The binder covered a surface of strands, loops and helices where a largely hydrophobic patch lay beside several arginines. That surface belonged to a UDP N-acetylglucosamine O-acyltransferase C-terminal domain-containing protein from a Gammaproteobacteria bacterium. All structures and binding changes here were computed from modelled interfaces, not measured.

Target sequence: MAHDCVLGDDVVMANFASLAGHVRVGSHVTMAGFSGAHQFCRIGDYGFVGIYAGITRDVPPYVLVAGQPPRPRGVNVIGLRRHGFTPPQRANIERAYRTLYRKELSRAEATEIIAEAAREQPELTPMTEFLAESGRGLLR

Starting minibinder, 74 residues: MPKVAVKVKKKGGELIVTLLDLNTGETETVTLDIDDSEFTEENLNKFVKMLAPQLASDDPEYPVEYEIVSIEED

The binder's third strand ran past target R73, V77 and I78, while its helix lay over target F48, L64 and A66. Its acidic side chains paired with the target's R71, R73, R81, R82 and R102.

Trial 1 was E14K/L32I/D58L. Binder E14 and D58 had formed salt bridges with target R102 and R82, respectively, and L32 had rested against target R73. The design ranked far worse than the start. In a shifted pose, I32 reached target L64 and L58 met target I78, but both salt bridges were gone. Putting a lysine near an arginine may have added to the cost.

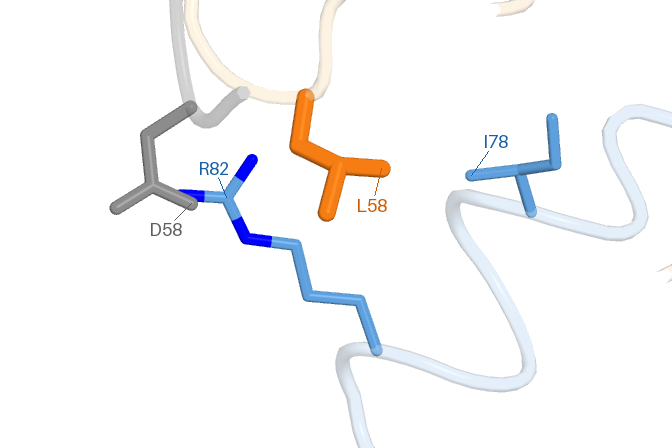
D58L with target I78 and R82, showing the old side chain in gray, the new one in orange and target residues in blue. In every panel, a dashed line is a polar contact in that particular model; only those that persist from model to model count as bonds in the text.

Trial 2 introduced V30A/I34N/L51F. Binder V30 had packed against target V77 and I78, whereas I34 only grazed target R73, and L51 target L64 and I78. The predicted effect was strongly negative. No reliable pose emerged, though shrinking the valine plausibly weakened a hydrophobic contact.

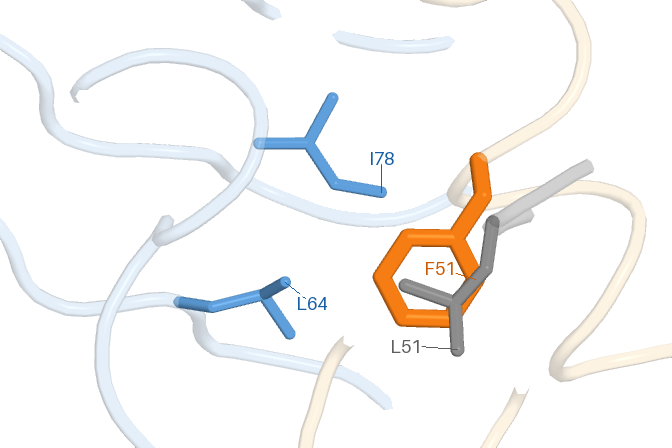
L51F beside target L64 and I78.

In trial 3, L51D/S57H replaced that same leucine and a serine whose backbone hydrogen-bonded to target R82. The pair ranked worse. The binder shifted, with D51 lying against target F48, G50 and I51 and bonding to the I51 backbone, while H57 lost the bond to R82. A carboxylate was probably costly in such nonpolar surroundings.

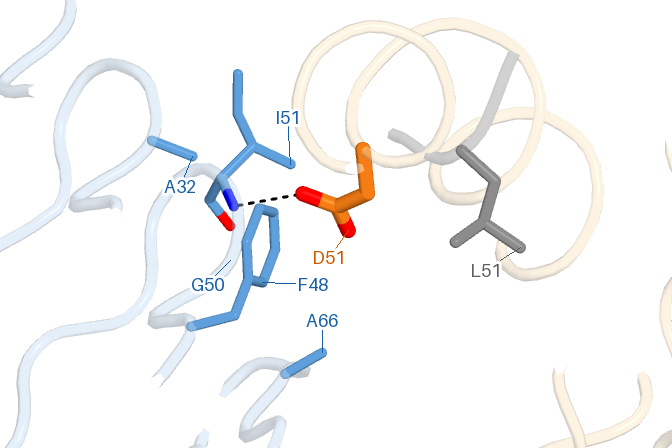
L51D with target A32, F48, G50, I51 and A66, the old binder overlaid on the new pose.

Trial 4, L32W/L51S/L55F, changed the binder leucine on target R73 and two that skimmed target I78. It was predicted to diminish binding sharply. W32 still met R73, S51 hardly reached I78, and F55 made a backbone hydrogen bond to target R82. Binder V30 lost target V77, perhaps because the bulky tryptophan disturbed their shared strand.

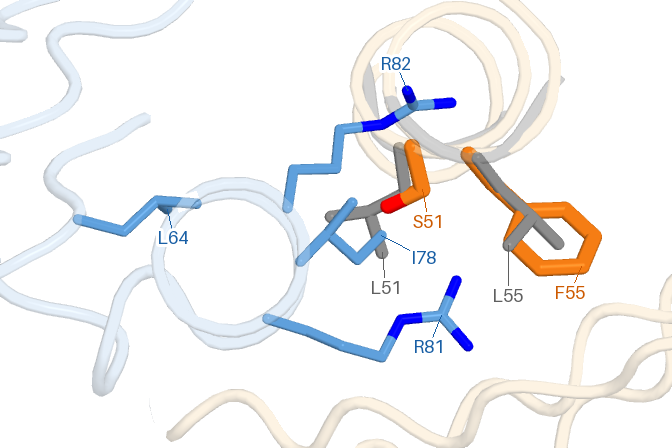
L55F and L51S near target L64, I78, R81 and R82.

Trial 5 applied E38W/D58Q to the binder's salt-bridge partners for target R73 and R82. The result ranked far worse. The pose moved, leaving W38 on target G67 and Q68 and Q58 against R82, and binder D35 lost its bridge to target R71. Neutral side chains apparently could not hold the acidic loop in place.

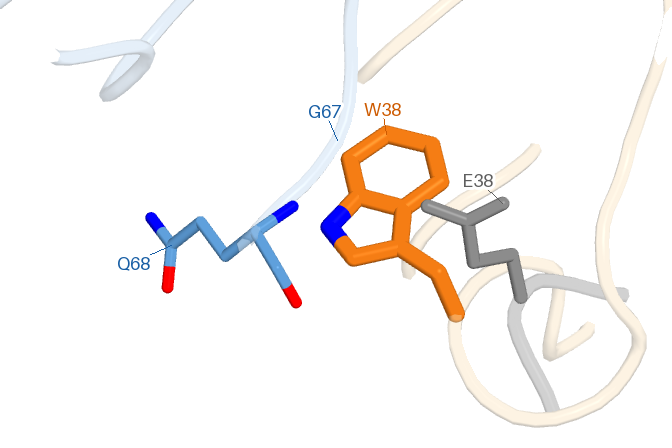
E38W with target G67 and Q68, the old binder overlaid on the new pose.

Trial 6 combined V17I/E61D. Binder V17 had no stable contact, while E61 lay against target A14 and N15 and hydrogen-bonded to the N15 backbone. The predicted effect was positive, making this the best design so far, and both mutations were carried forward. D61 kept those contacts on a shorter side chain. Elsewhere, binder L32 gained target L64, M50 gained target I51, and K46 bonded to target Q68, although F47 left target R73. The binder may have settled more snugly, but neither mutation could be credited alone.

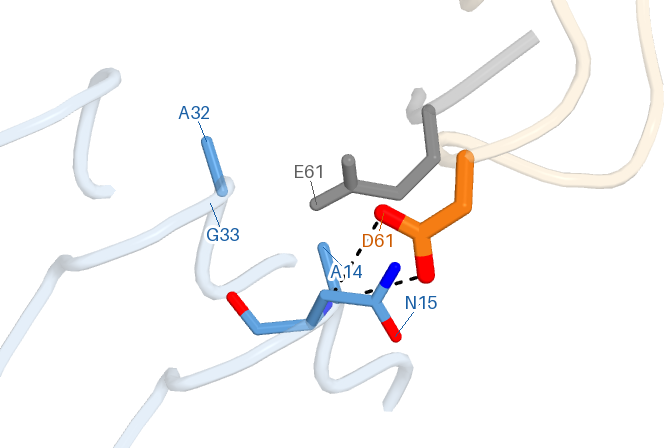
E61D among target A14, N15, A32 and G33.

Trial 7 made L32Y/M50Q. Binder L32 now touched target L64 and R73, and M50 spread across target F48, G50, I51, L64 and A66. This ranked far worse than the best design so far. Y32 kept the leucine's partners, but Q50, despite bonding to the backbone of target I51, no longer reached L64 or A66. An amide was probably a poor substitute for methionine on this hydrophobic patch.

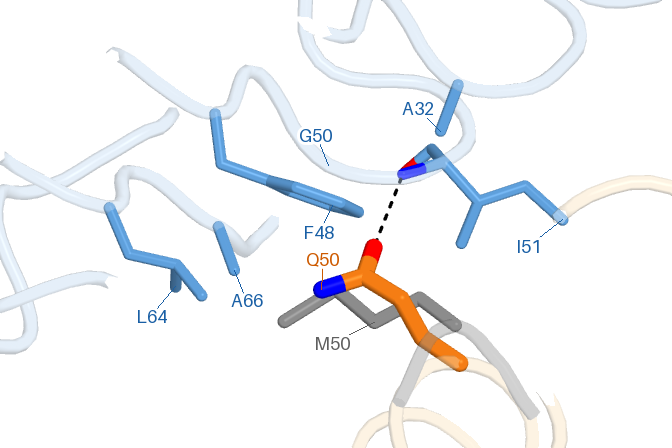
M50Q against target A32, F48, G50, I51, L64 and A66.

Trial 8, L32F/D35N/E38G, altered the same leucine and the binder acids paired with target R71 and R73. The predicted effect was heavily negative, and the model could not place the binder with confidence. Removing both charges opposite the arginines was a plausible cause, as was the added ring.

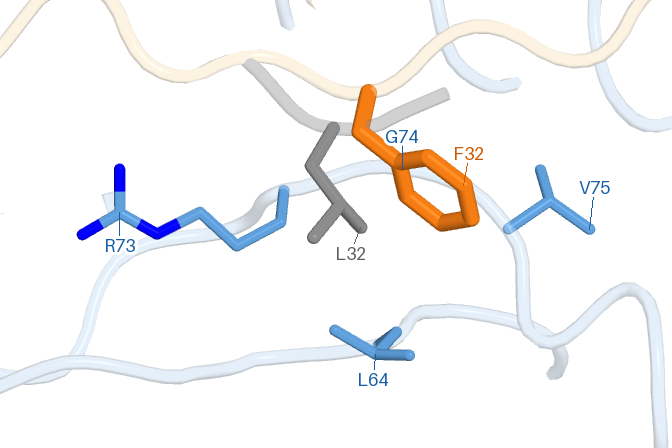
L32F near target L64, R73, G74 and V75.

Trial 9 brought in E26Q/T31E/E38Y. Binder E26 had formed a salt bridge with target R81, T31 had brushed target R73 and G74, and E38 had paired with R73. These mutations were predicted to diminish binding greatly. Q26 lost contact and E31 stayed peripheral. Y38 lay on target G67 and R73 and bonded to the Q68 backbone, but binder D35 lost target R71. The new contacts seemed too little to repay the lost charge pairing.

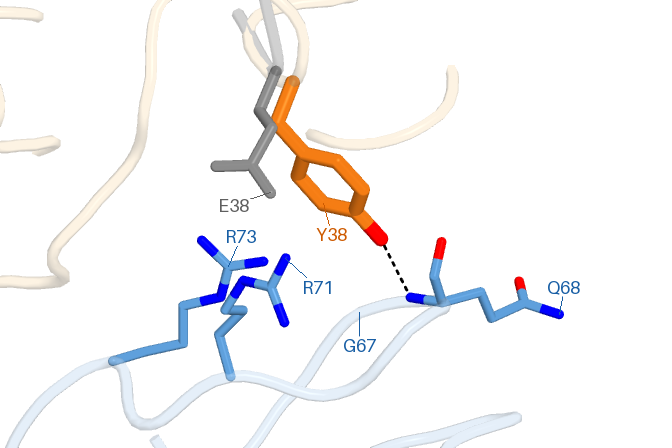
E38Y with target G67, Q68, R71 and R73.

In trial 10, D35T/F47D/K49Q changed the binder residues that met target R71, A66 and I51, respectively. The design ranked far worse. T35 and Q49 made no lasting contact, and D47 formed a salt bridge with target R73 while binder E38 lost its own. The new acid seemingly just displaced an existing partner, at the price of an aromatic contact.

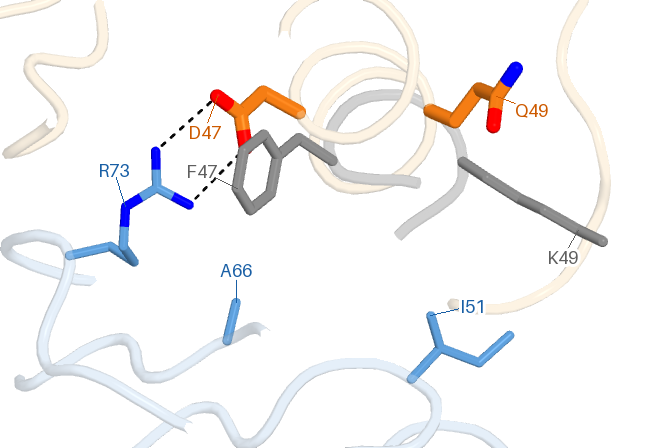
F47D and K49Q near target I51, A66 and R73.

Trial 11 was L32Y/M50E/L51I, affecting the binder leucine on target L64 and R73, the methionine over the F48 patch, and the leucine just within reach of target I78. It ranked far worse and yielded no dependable pose. A charge at binder position 50 would presumably be hard to bury there.

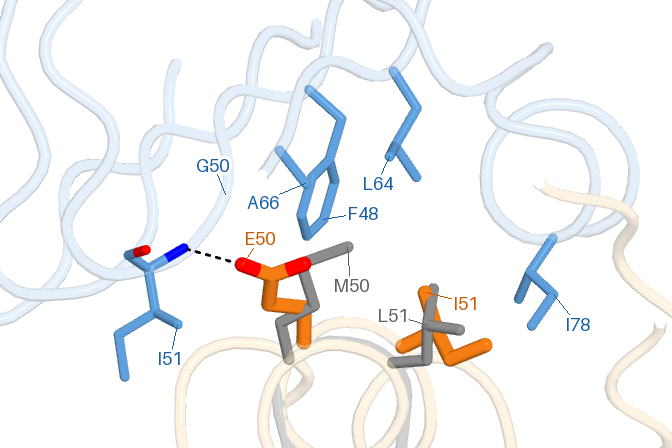
M50E and L51I with target F48, G50, I51, L64, A66 and I78.

Trial 12 paired L19E/E38D. Binder L19 had no persistent target contact, and E38 bridged to target R73. The predicted effect was large and negative. D38 preserved that bridge and E19 stayed off the target, but binder E14 lost its bridge to target R102. The contacts explained little, though a charge replacing a strand leucine might have unsettled the binder's fold.

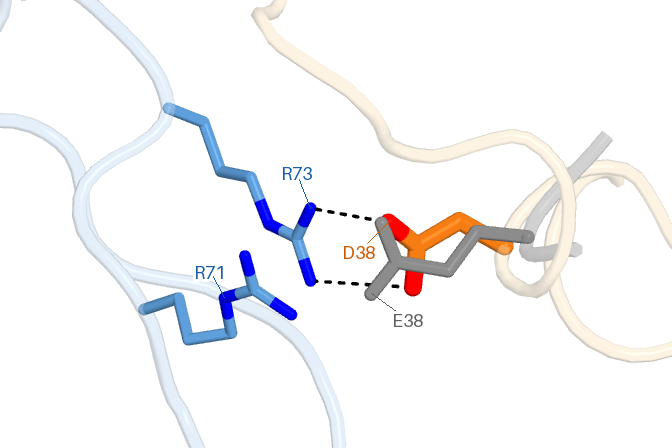
E38D facing target R71 and R73.

Trial 13 introduced F47W/D58G. Binder F47 sat on target A66, and D58 by now only grazed target R82. The pair was predicted to boost binding, and both mutations entered the best design so far. W47 spanned target A66 and R73, while G58 made only glancing contact. Binder K46 gained target Y52 and P60 gained target T30, although M50 lost target L64 and A66. The larger ring may have covered the surface better, or glycine may have relaxed the loop.

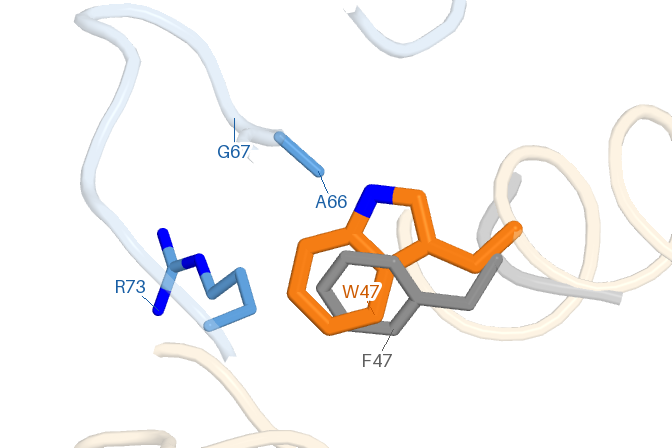
F47W beside target A66, G67 and R73.

Trial 14 made L51Q/L55F. Binder L51 lay at the fringe of target L64 and I78, and the L55 backbone bonded to target R82. The ranking was essentially unchanged, and neither mutation was kept. Q51 packed against I78 and F55 retained the bond, as expected for an interaction made by the main chain. Position 51 apparently could accept a long, neutral polar residue.

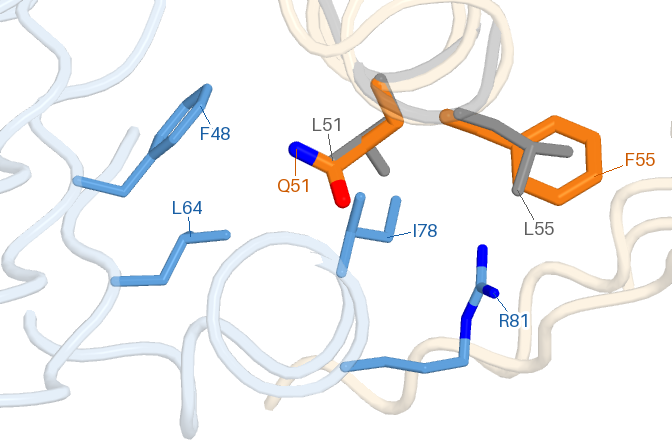
L55F and L51Q near target F48, L64, I78 and R81.

Trial 15 combined K3R/E38D/P53A. Of these binder residues, only E38 had a steady contact, its salt bridge to target R73. The design ranked better and became the best design so far, with all three mutations retained. D38 kept the bridge, while R3 and A53 stayed off the target. Binder L51 gained target I78 and Q54 bonded to target N76, though W47 left R73. Replacing a helical proline with alanine may have steadied the helix. The result also cast suspicion on L19E in trial 12, although the backgrounds differed.

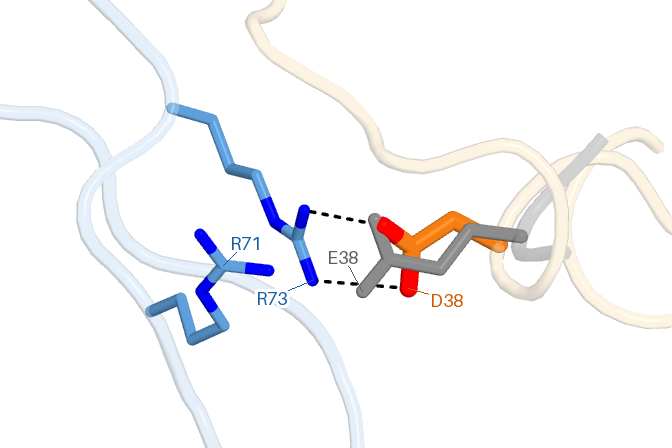
E38D with target R71 and R73.

Trial 16 was D38E/Q54N/D61E. Binder D38 paired with target R73, Q54 lay on target F48 and I78 and bonded to N76, and D61 met target A14 and N15. The predicted effect was about neutral, so the mutations were not adopted. E38 bridged both R71 and R73, N54 traded I78 and N76 for bonds to target R82, and E61 exchanged N15 for target G33. Gains and losses probably cancelled.

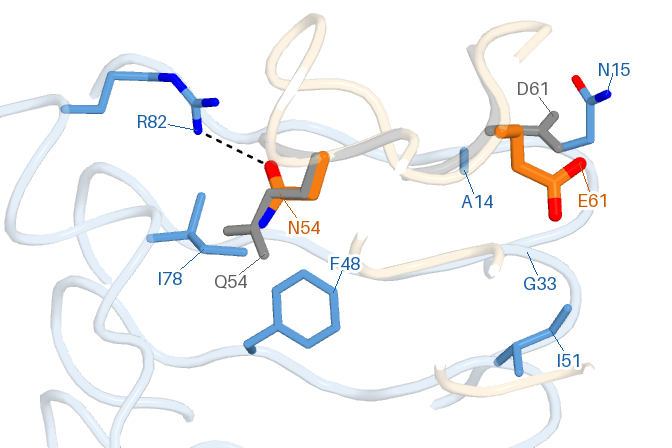
Q54N and D61E with target A14, N15, G33, F48, I51, I78 and R82.

Trial 17, L32F/W47L, changed the binder residues on target L64 and R73 and on target A66. It was predicted to diminish binding substantially. F32 kept the leucine's partners, but L47 had no steady contact. Leucine may have been too small to replace the tryptophan, though the ring at position 32 could also have contributed.

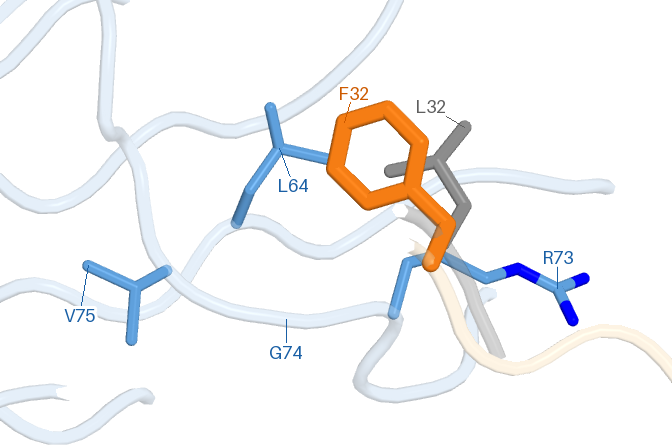
L32F alongside target L64, R73, G74 and V75.

The overall best was the design from trial 15, carrying K3R/V17I/E38D/F47W/P53A/D58G/E61D. It ranked far better than the start, and its interface was predicted with confidence.

Final sequence: MPRVAVKVKKKGGELIITLLDLNTGETETVTLDIDDSDFTEENLNKWVKMLAAQLASGDPDYPVEYEIVSIEED

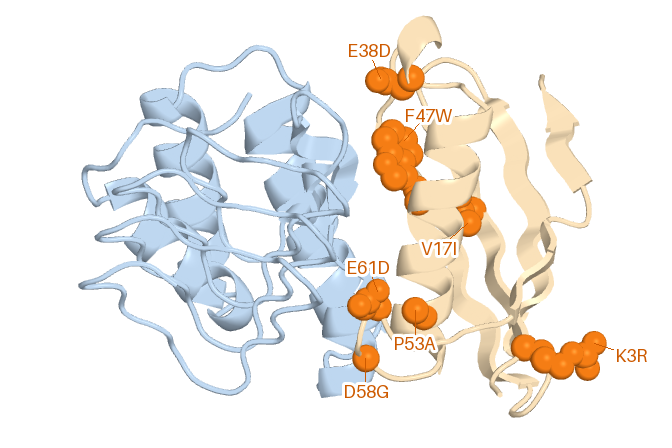
The final complex, with the target in pale blue, the binder in pale orange and side chains changed from the start as orange spheres.

The predictions favored acids facing the target's arginines: binder E14 and D33 at R102, E28 at R81, D35 at R71, and either aspartate or glutamate at binder position 38 for R73. D33 also anchored the strand through backbone bonding to target R73 and a hydrogen bond to target Y97. Target R82 could be held by the binder's backbone, without an acid at position 58.

Between those charges, the predictions favored hydrophobic cover: binder V30 on target V77 and I78, L32 on target L64 and R73, an aromatic at position 47 over target A66, and M50 on target F48, G50 and I51. An amide at binder position 54 and an acid at 61 suited the edges. The changes to avoid were removing the acid at binder position 35 or 38, putting aromatics at 32, making 50 polar, and placing acids at 19, 47 or 51. Because mutations always came in groups, these preferences remained inferences from the predicted pattern.